# A minibinder against ribosomal protein eL18

The target was large ribosomal subunit protein eL18 from Nanoarchaeum equitans.

Target sequence: MVKPTGPTDVNVRKLIRQLEKTKRPIFKYIAELLSKPKRRKKHFVVNLWKIEKHSNDGDTIIVPGKVLGSGELTKDVKVVALSFSQTALEKLKDKAIYLENFVEQAKDKKLPNTKILI

Starting binder: MSAYYKANMAVDELIEKGLLKDEDVDAIVMAPEDGIVEVRGEDGEVLIKMRFDEDEELIKVLVPPNDKYSDEVLEAIYDFIVEYFNQ

The two are predicted to dock like this:
């Protein structure tokens, strides 16, 4: 039988519901990415060098997956993700924000320069 | 389904049809608060830009000239995207 689409991790399903409750287009779209299968990419894994390439000072970059620590991030940006490698955490320090925390802090705020990278 | 997710599906379809090469797509950068979706190449250049209004209706498509694709292919990419969102 066809396997149900969407994540089986209880914490990810809880996050999806949290995102959908915001009624914000950006968070509803992230919930879609997390809940629906993608044929080309099933998981989003992004290194620091890709974030550096595609960001500008002042951006908030959301990766709906895992951030790895290869490369450097010299731009003044915040990086939001489901998870981070240990190397990424060591390099990002206060710039790294877990998505579940970001949603609670940002749900009622304007989000200038906020981009989803995949 | 949001316009932003549909835009990602349109890119997947372009790649499946061979109009856009998977290896040329370095990233998709989306700013839903501004209604923008950009498909970017390996040097960070914009290959395709889509803009949506507050009702998630497609209002602009840009497919800039570049050295990787002929004008004929770029026009086909443009036409496909416009038609994809008119259905």
């Amino acid at each position: 039988m066809v396997k149900p689409t969407g994540p089986t991790d209880v914490n990810v399903r809880k996050l999806i519901r949290q995102l959908e409750k915001t009624k914000r287009p950006i968070f509803k779209y992230i919930a879609e990415l997390l809940s629906k299968p993608k044929r080309r990419k099933k998981h989003f894994v992004v290194n620091l060098w890709k974030i550096e390439k595609h960001s500008n000072d002042g951006d908030t970059i959301i990766v709906p997956g895992k951030v790895l620590g290869s490369g450097e991030l010299t731009k003044d940006v915040k990086v939001v993700a489901l998870s981070f490698s240990q190397t990424a955490l060591e390099k990002l320090k206060d710039k790294a924000i877990y998505l579940e925390n970001f949603v609670e802090q940002a749900k009622d705020k304007k989000l200038p320069n906020t981009k989803i990278l995949i | 389904m949001s316009a932003y997710y549909k835009a990602n599906m349109a890119v997947d379809e372009l790649i499946e049809k061979g109009l856009l090469k998977d290896e040329d797509v370095d990233a998709i950068v989306m700013a839903p608060e501004d209604g923008i979706v950009e498909v970017r190449g390996e040097d960070g250049e914009v290959l395709i830009k889509m803009r949506f209004d507050e009702d998630e209706e497609l209002i602009k498509v840009l497919v800039p000239p570049n050295d990787k694709y002929s004008d004929e292919v770029l026009e086909a990419i443009y036409d496909f995207i416009v038609e994809y969102f008119n259905q």

All structures and binding effects described here came from computation, and none was measured.

## The first strand and first helix

The first variant combined D26W, V29M and G44Q. Binder D26 had formed a salt bridge with target K53 and a hydrogen bond with H54, V29 had rested against target H54 and K115, and G44 had grazed K53 and H54. The variant showed poorer predicted binding and was dropped. M29 additionally reached target L117 and Q44 found new hydrogen bonds, but W26 traded the aspartate's polar contacts for target W49, which may have outweighed those gains.

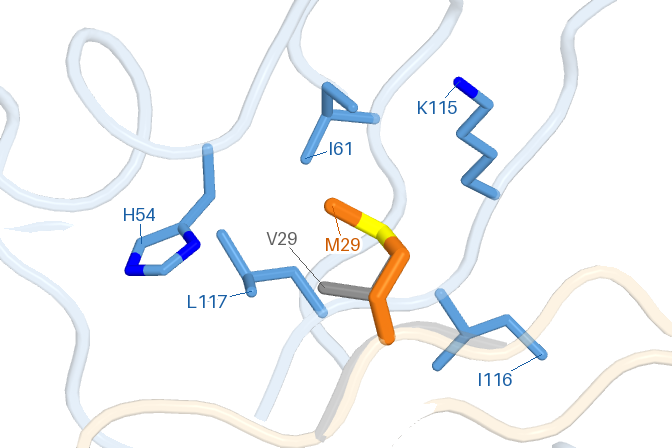
V29M beside target H54, K115 and L117, with the old side chain gray, the new one orange and target residues blue. In every panel, a dashed line is a polar contact in that particular model; the text counts only contacts that most of the models share.

Next came Y4Q, N8V and D26Y. In the binder's first helix, Y4 had leaned on target Y29, and N8 had hydrogen-bonded to Y29 and K38. With these changes, the complex was predicted to be far less stable than the starting one. Q4 still met Y29 and V8 touched target I118, but the side-chain polar bonds of both N8 and D26 were gone, a plausible source of the loss.

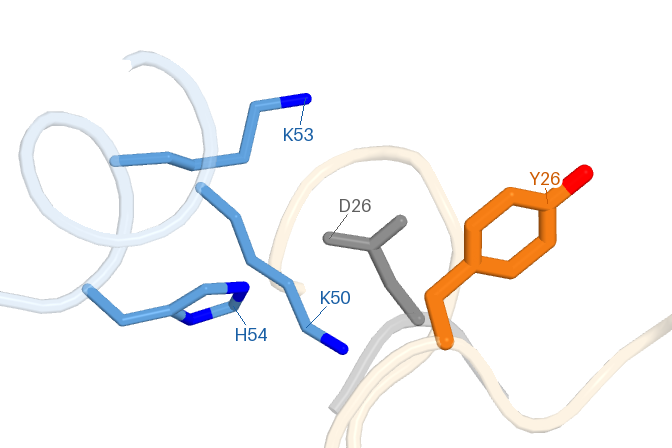
D26Y with target K50, K53 and H54.

## The paired strand and the loop beyond it

P32V changed a loop proline that had touched target I26 and I116. Relative to the starting design, it seemed in the model to favor complex formation, and it became the running best. V32 lay against target P25 and I26. A compact branched side chain probably suited this hydrophobic patch, although freeing the backbone from proline's ring could also have helped.

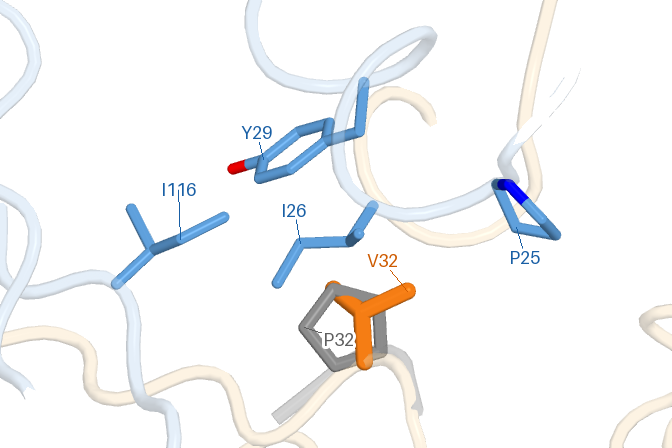
P32V with target P25, I26, Y29 and I116.

M30L, V32L and G44Y were then tried together. Binder M30 had touched target Y29 while pairing its backbone with I116, and V32 had covered P25 and I26. The computed result was a loss in affinity. L30 added contact with target I116 and I118, and Y44 with K53, but L32 shifted from P25 to Y29. Leucine may have fitted the loop less well, though the salt bridge from binder D12 to target R40 also disappeared.

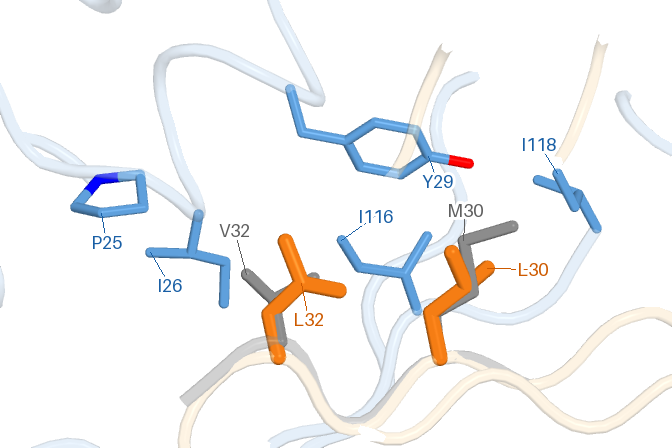
M30L and V32L with target P25, I26, Y29, I116 and I118.

Another variant carried S2N, A27M and V32A. Binder S2 had hydrogen-bonded to target E32, and A27 had sat against target H54. It showed poorer predicted binding than the running best. M27 spread across target V46, K50, H54, L117 and I118, yet N2 lost the side-chain bond to E32, and A32 left P25 for target T114. Leaving P25 was again a possible cost, though not an isolated one.

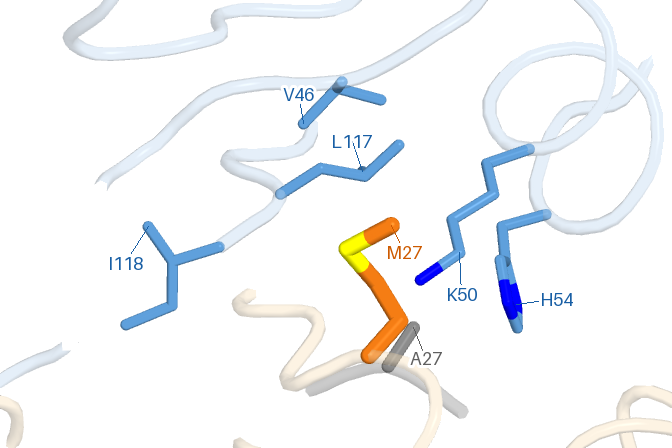
A27M with target V46, K50, H54, L117 and I118.

Y4F, I28W and M30Y altered binder residues that had contacted target Y29 or, for I28, target I118. With these changes, the modelled complex was less stable. The backbone pairing survived, and Y30 hydrogen-bonded to Y29, while binder N8 lost its own bond to that tyrosine and V32 slipped off P25. The larger rings may have displaced their neighbors.

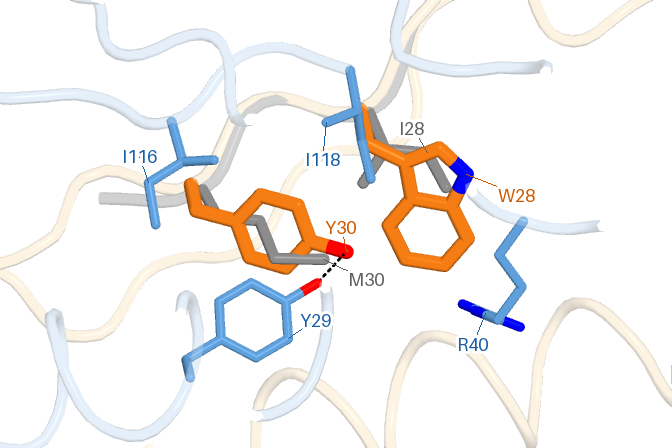
M30Y and I28W with target Y29, R40, I116 and I118.

## The charged edges

R40Q replaced an arginine on the binder's second strand that had lain along target H54 and hydrogen-bonded to its backbone, close to the like charge of target K115. Relative to the running best, it was predicted to disfavor complex formation slightly. Q40 still made a hydrogen bond to H54 but lost the packing and the backbone bond. These were apparently worth more than relief from the repulsion.

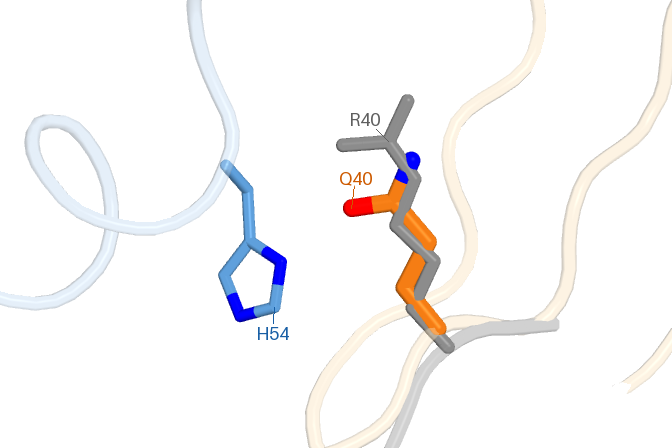
Binder R40Q with target H54.

D12W, M30E and V32I followed. Binder D12 had made a salt bridge with target R40, M30 had met Y29, and V32 had met P25 and I26. Computed affinity was essentially unchanged, and the variant was not kept. W12 lay against target R39 and R40, E30 hydrogen-bonded to Y29, and I32 touched I26 and Y29. A ring against arginines may have compensated for the salt bridge, and contact with P25 was evidently not indispensable.

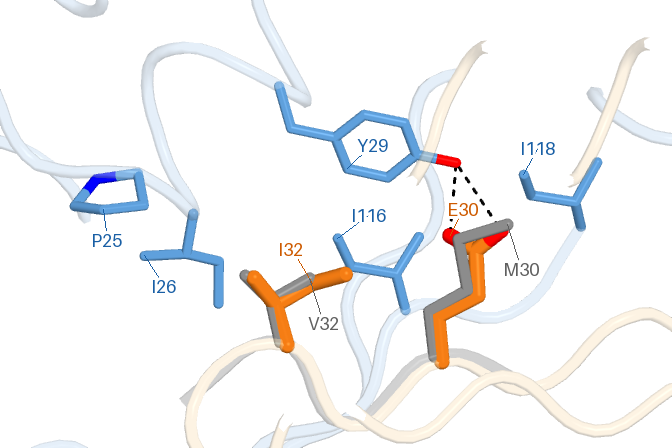
M30E and V32I with target P25, I26, Y29, I116 and I118.

N8M, D12S and D26E replaced side chains that had bonded to target Y29, R40 and K53, respectively. The variant showed about the same predicted binding and was set aside. M8 found target L33 and I118, and S12 touched R39. Unlike the earlier aromatics, E26 preserved the bonds to K53 and H54, suggesting that a carboxylate mattered more here than side-chain length.

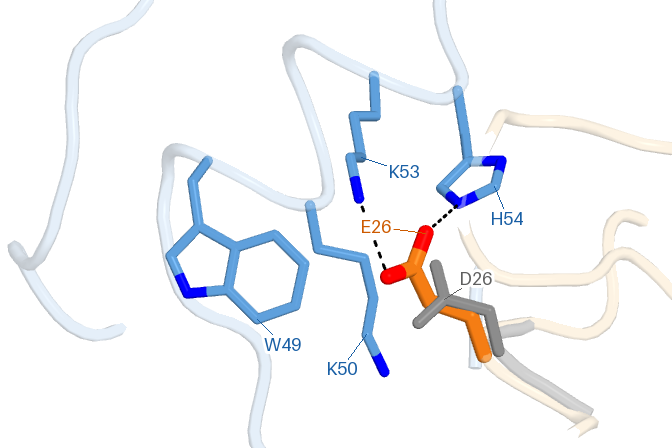
D26E with target W49, K50, K53 and H54.

## The loop beside target K53 and the periphery

E42P came with I59Q and D79N. Binder E42 had hydrogen-bonded through its backbone to target K53, while the other residues had no lasting contact with the target. The complex was predicted to be slightly more stable, and this became the running best. P42 kept the backbone bond, and binder M30 settled against target I116 and I118. Proline may have stiffened the loop, but its share could not be separated from the others.

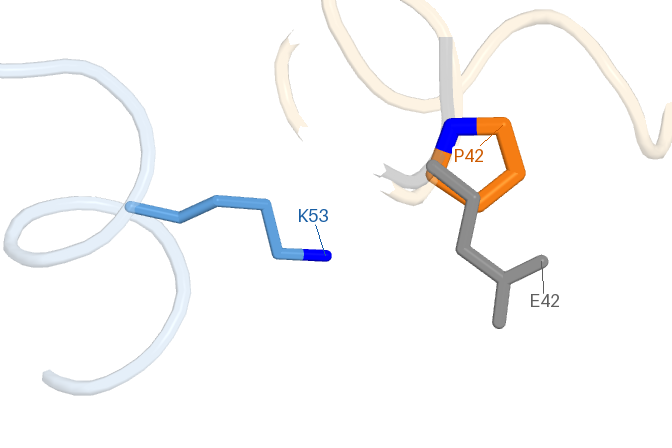
E42P with target K53.

Y78R changed a residue in the binder's second helix that had not engaged the target. In the model it left complex formation unaffected, and it was not retained. R78 also made no steady contact, which probably explained the indifference, even though binder M9 and D12 picked up target R39.

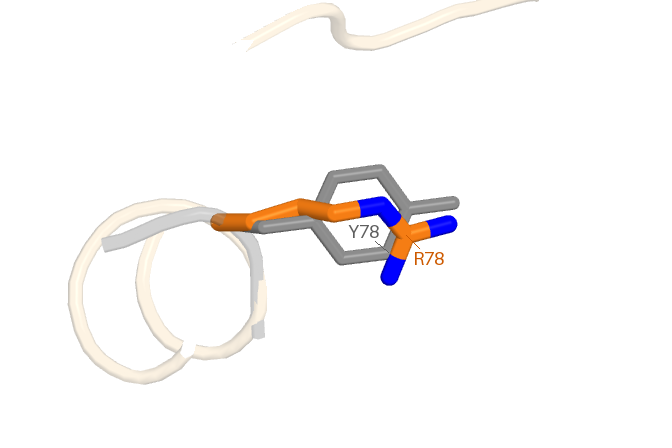
Y78R, with no target residue near enough to draw.

## Around target Y29 and I116

I15Y, A27L and M30Y were combined. Binder I15 had only brushed target R40, A27 had touched H54, and M30 had spanned Y29, I116 and I118. The calculation gave no real change in affinity, so the running best stood. Y15 leaned on target R40, L27 reached K50 and L117, and Y30 hydrogen-bonded to Y29. As before, binder N8 lost its bond to Y29, and D12 also lost its salt bridge to target R40, so gains and losses may have cancelled.

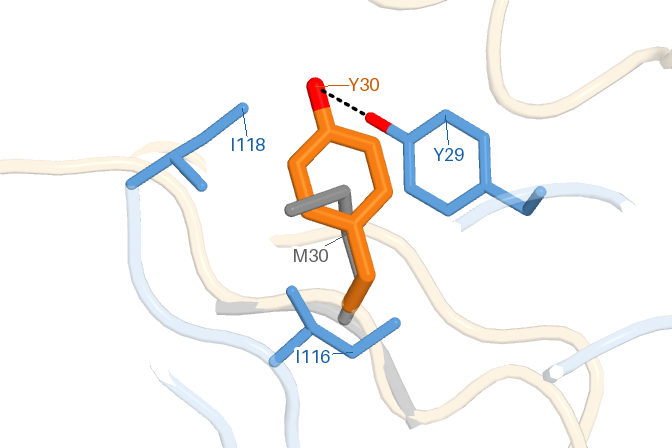
M30Y with target Y29, I116 and I118.

The next variant held M1Q, M30A and G44A. Binder M1 had skimmed target E32 and G44 had skimmed K53 and H54, whereas M30 had rested on Y29, I116 and I118. It showed better predicted binding and became the running best. Q1 stayed marginal, A30 kept Y29 and the backbone pairing with I116, and A44 met K53. Binder D26 gained a salt bridge to target K50, and binder R40 a hydrogen bond to H54. Closer seating against that target helix was a possible reason, though no change was tested alone.

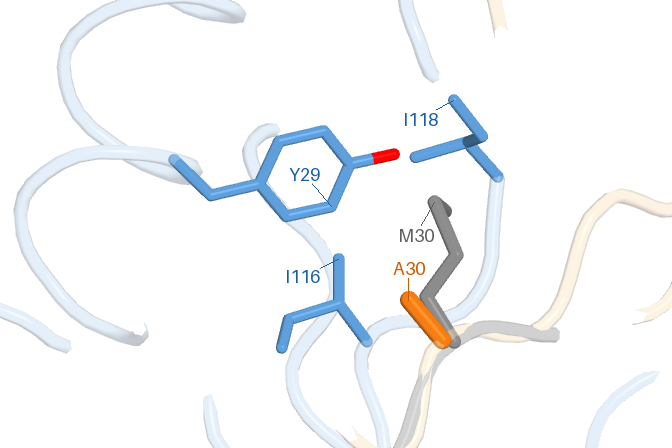
M30A with target Y29, I116 and I118.

V29T, A30M and E33F came next. Binder V29 had touched target H54 and K115, A30 had touched Y29, and E33 had formed a salt bridge with target R24. The modelled complex was about as stable as before, and the changes were not kept. T29 made only faint contact, M30 regained side-chain contact with I116, and F33 lay against target P112. Methionine's return without a net penalty cautioned against crediting the preceding gain to A30 alone.

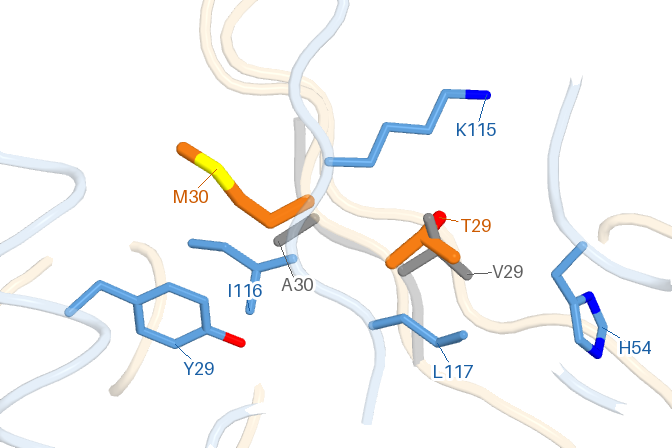
A30M and V29T with target Y29, H54, K115, I116 and L117.

## Around target R40 and I118

D22Q removed a binder loop charge that had paired with target R40. Relative to the running best, it was predicted to leave complex formation unaffected, and D22 stayed. Q22 had no lasting target contact, and binder D12 lost its bridge to the same arginine. These ion pairs probably contributed little, as is common where water competes for charges.

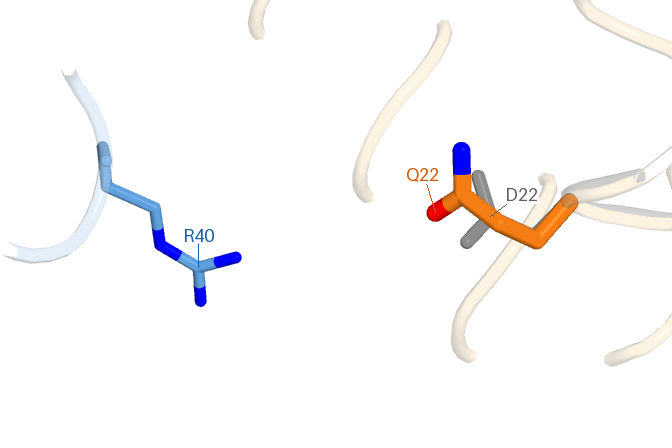
D22Q with target R40.

I28S was tried with A31N and D43Y. Binder I28 had met target I118 through both backbone and side chain, while A31 had grazed target T114 and K115, and D43 had grazed K53. Predicted affinity did not change appreciably, and the variant was not adopted. S28 kept both kinds of contact, and N31 and Y43 remained marginal. Backbone pairing probably mattered more at position 28 than hydrophobic bulk.

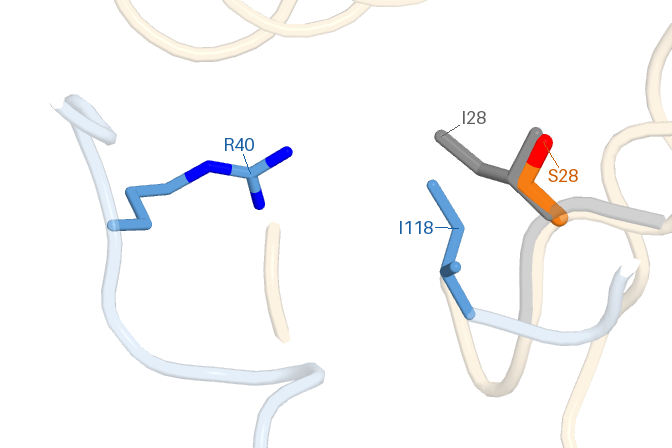
I28S with target R40 and I118.

## The whole interface

The overall best design carried M1Q, M30A, P32V, E42P, G44A, I59Q and D79N. It was predicted to bind far better than the start, with a confidently modelled interface.

Final binder: QSAYYKANMAVDELIEKGLLKDEDVDAIVAAVEDGIVEVRGPDAEVLIKMRFDEDEELQKVLVPPNDKYSDEVLEAIYNFIVEYFNQ

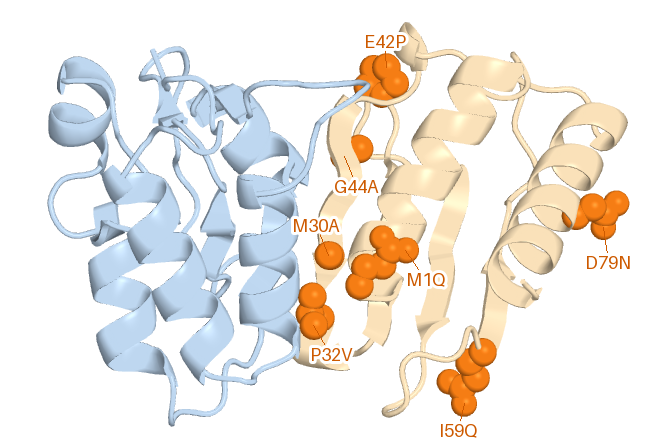
The final complex, with the target pale blue, the binder pale orange and side chains that differ from the start as orange spheres.

The predictions favored a binder whose first strand paired with target I118 and I116 through the backbones of positions 28 and 30. Small side chains sufficed there, and variants with large rings brought no gain. In the best design, binder Y4, Y5 and N8 gathered around target Y29, with S2 bonding to E32.

At position 32, the predictions favored valine against target P25 and I26, the only change that helped when tested alone. Facing target K50, K53 and H54, they favored an acidic residue at 26 and, slightly, arginine over glutamine at 40. Proline at 42 and alanine at 44 belonged to improved variants, though neither was isolated. The salt bridges to target R40 appeared replaceable.

The choices to avoid were aromatics at 26, leucine or alanine at 32, and large side chains at 44, each seen only alongside other changes. Extra contact from bigger side chains did not reliably improve predicted binding.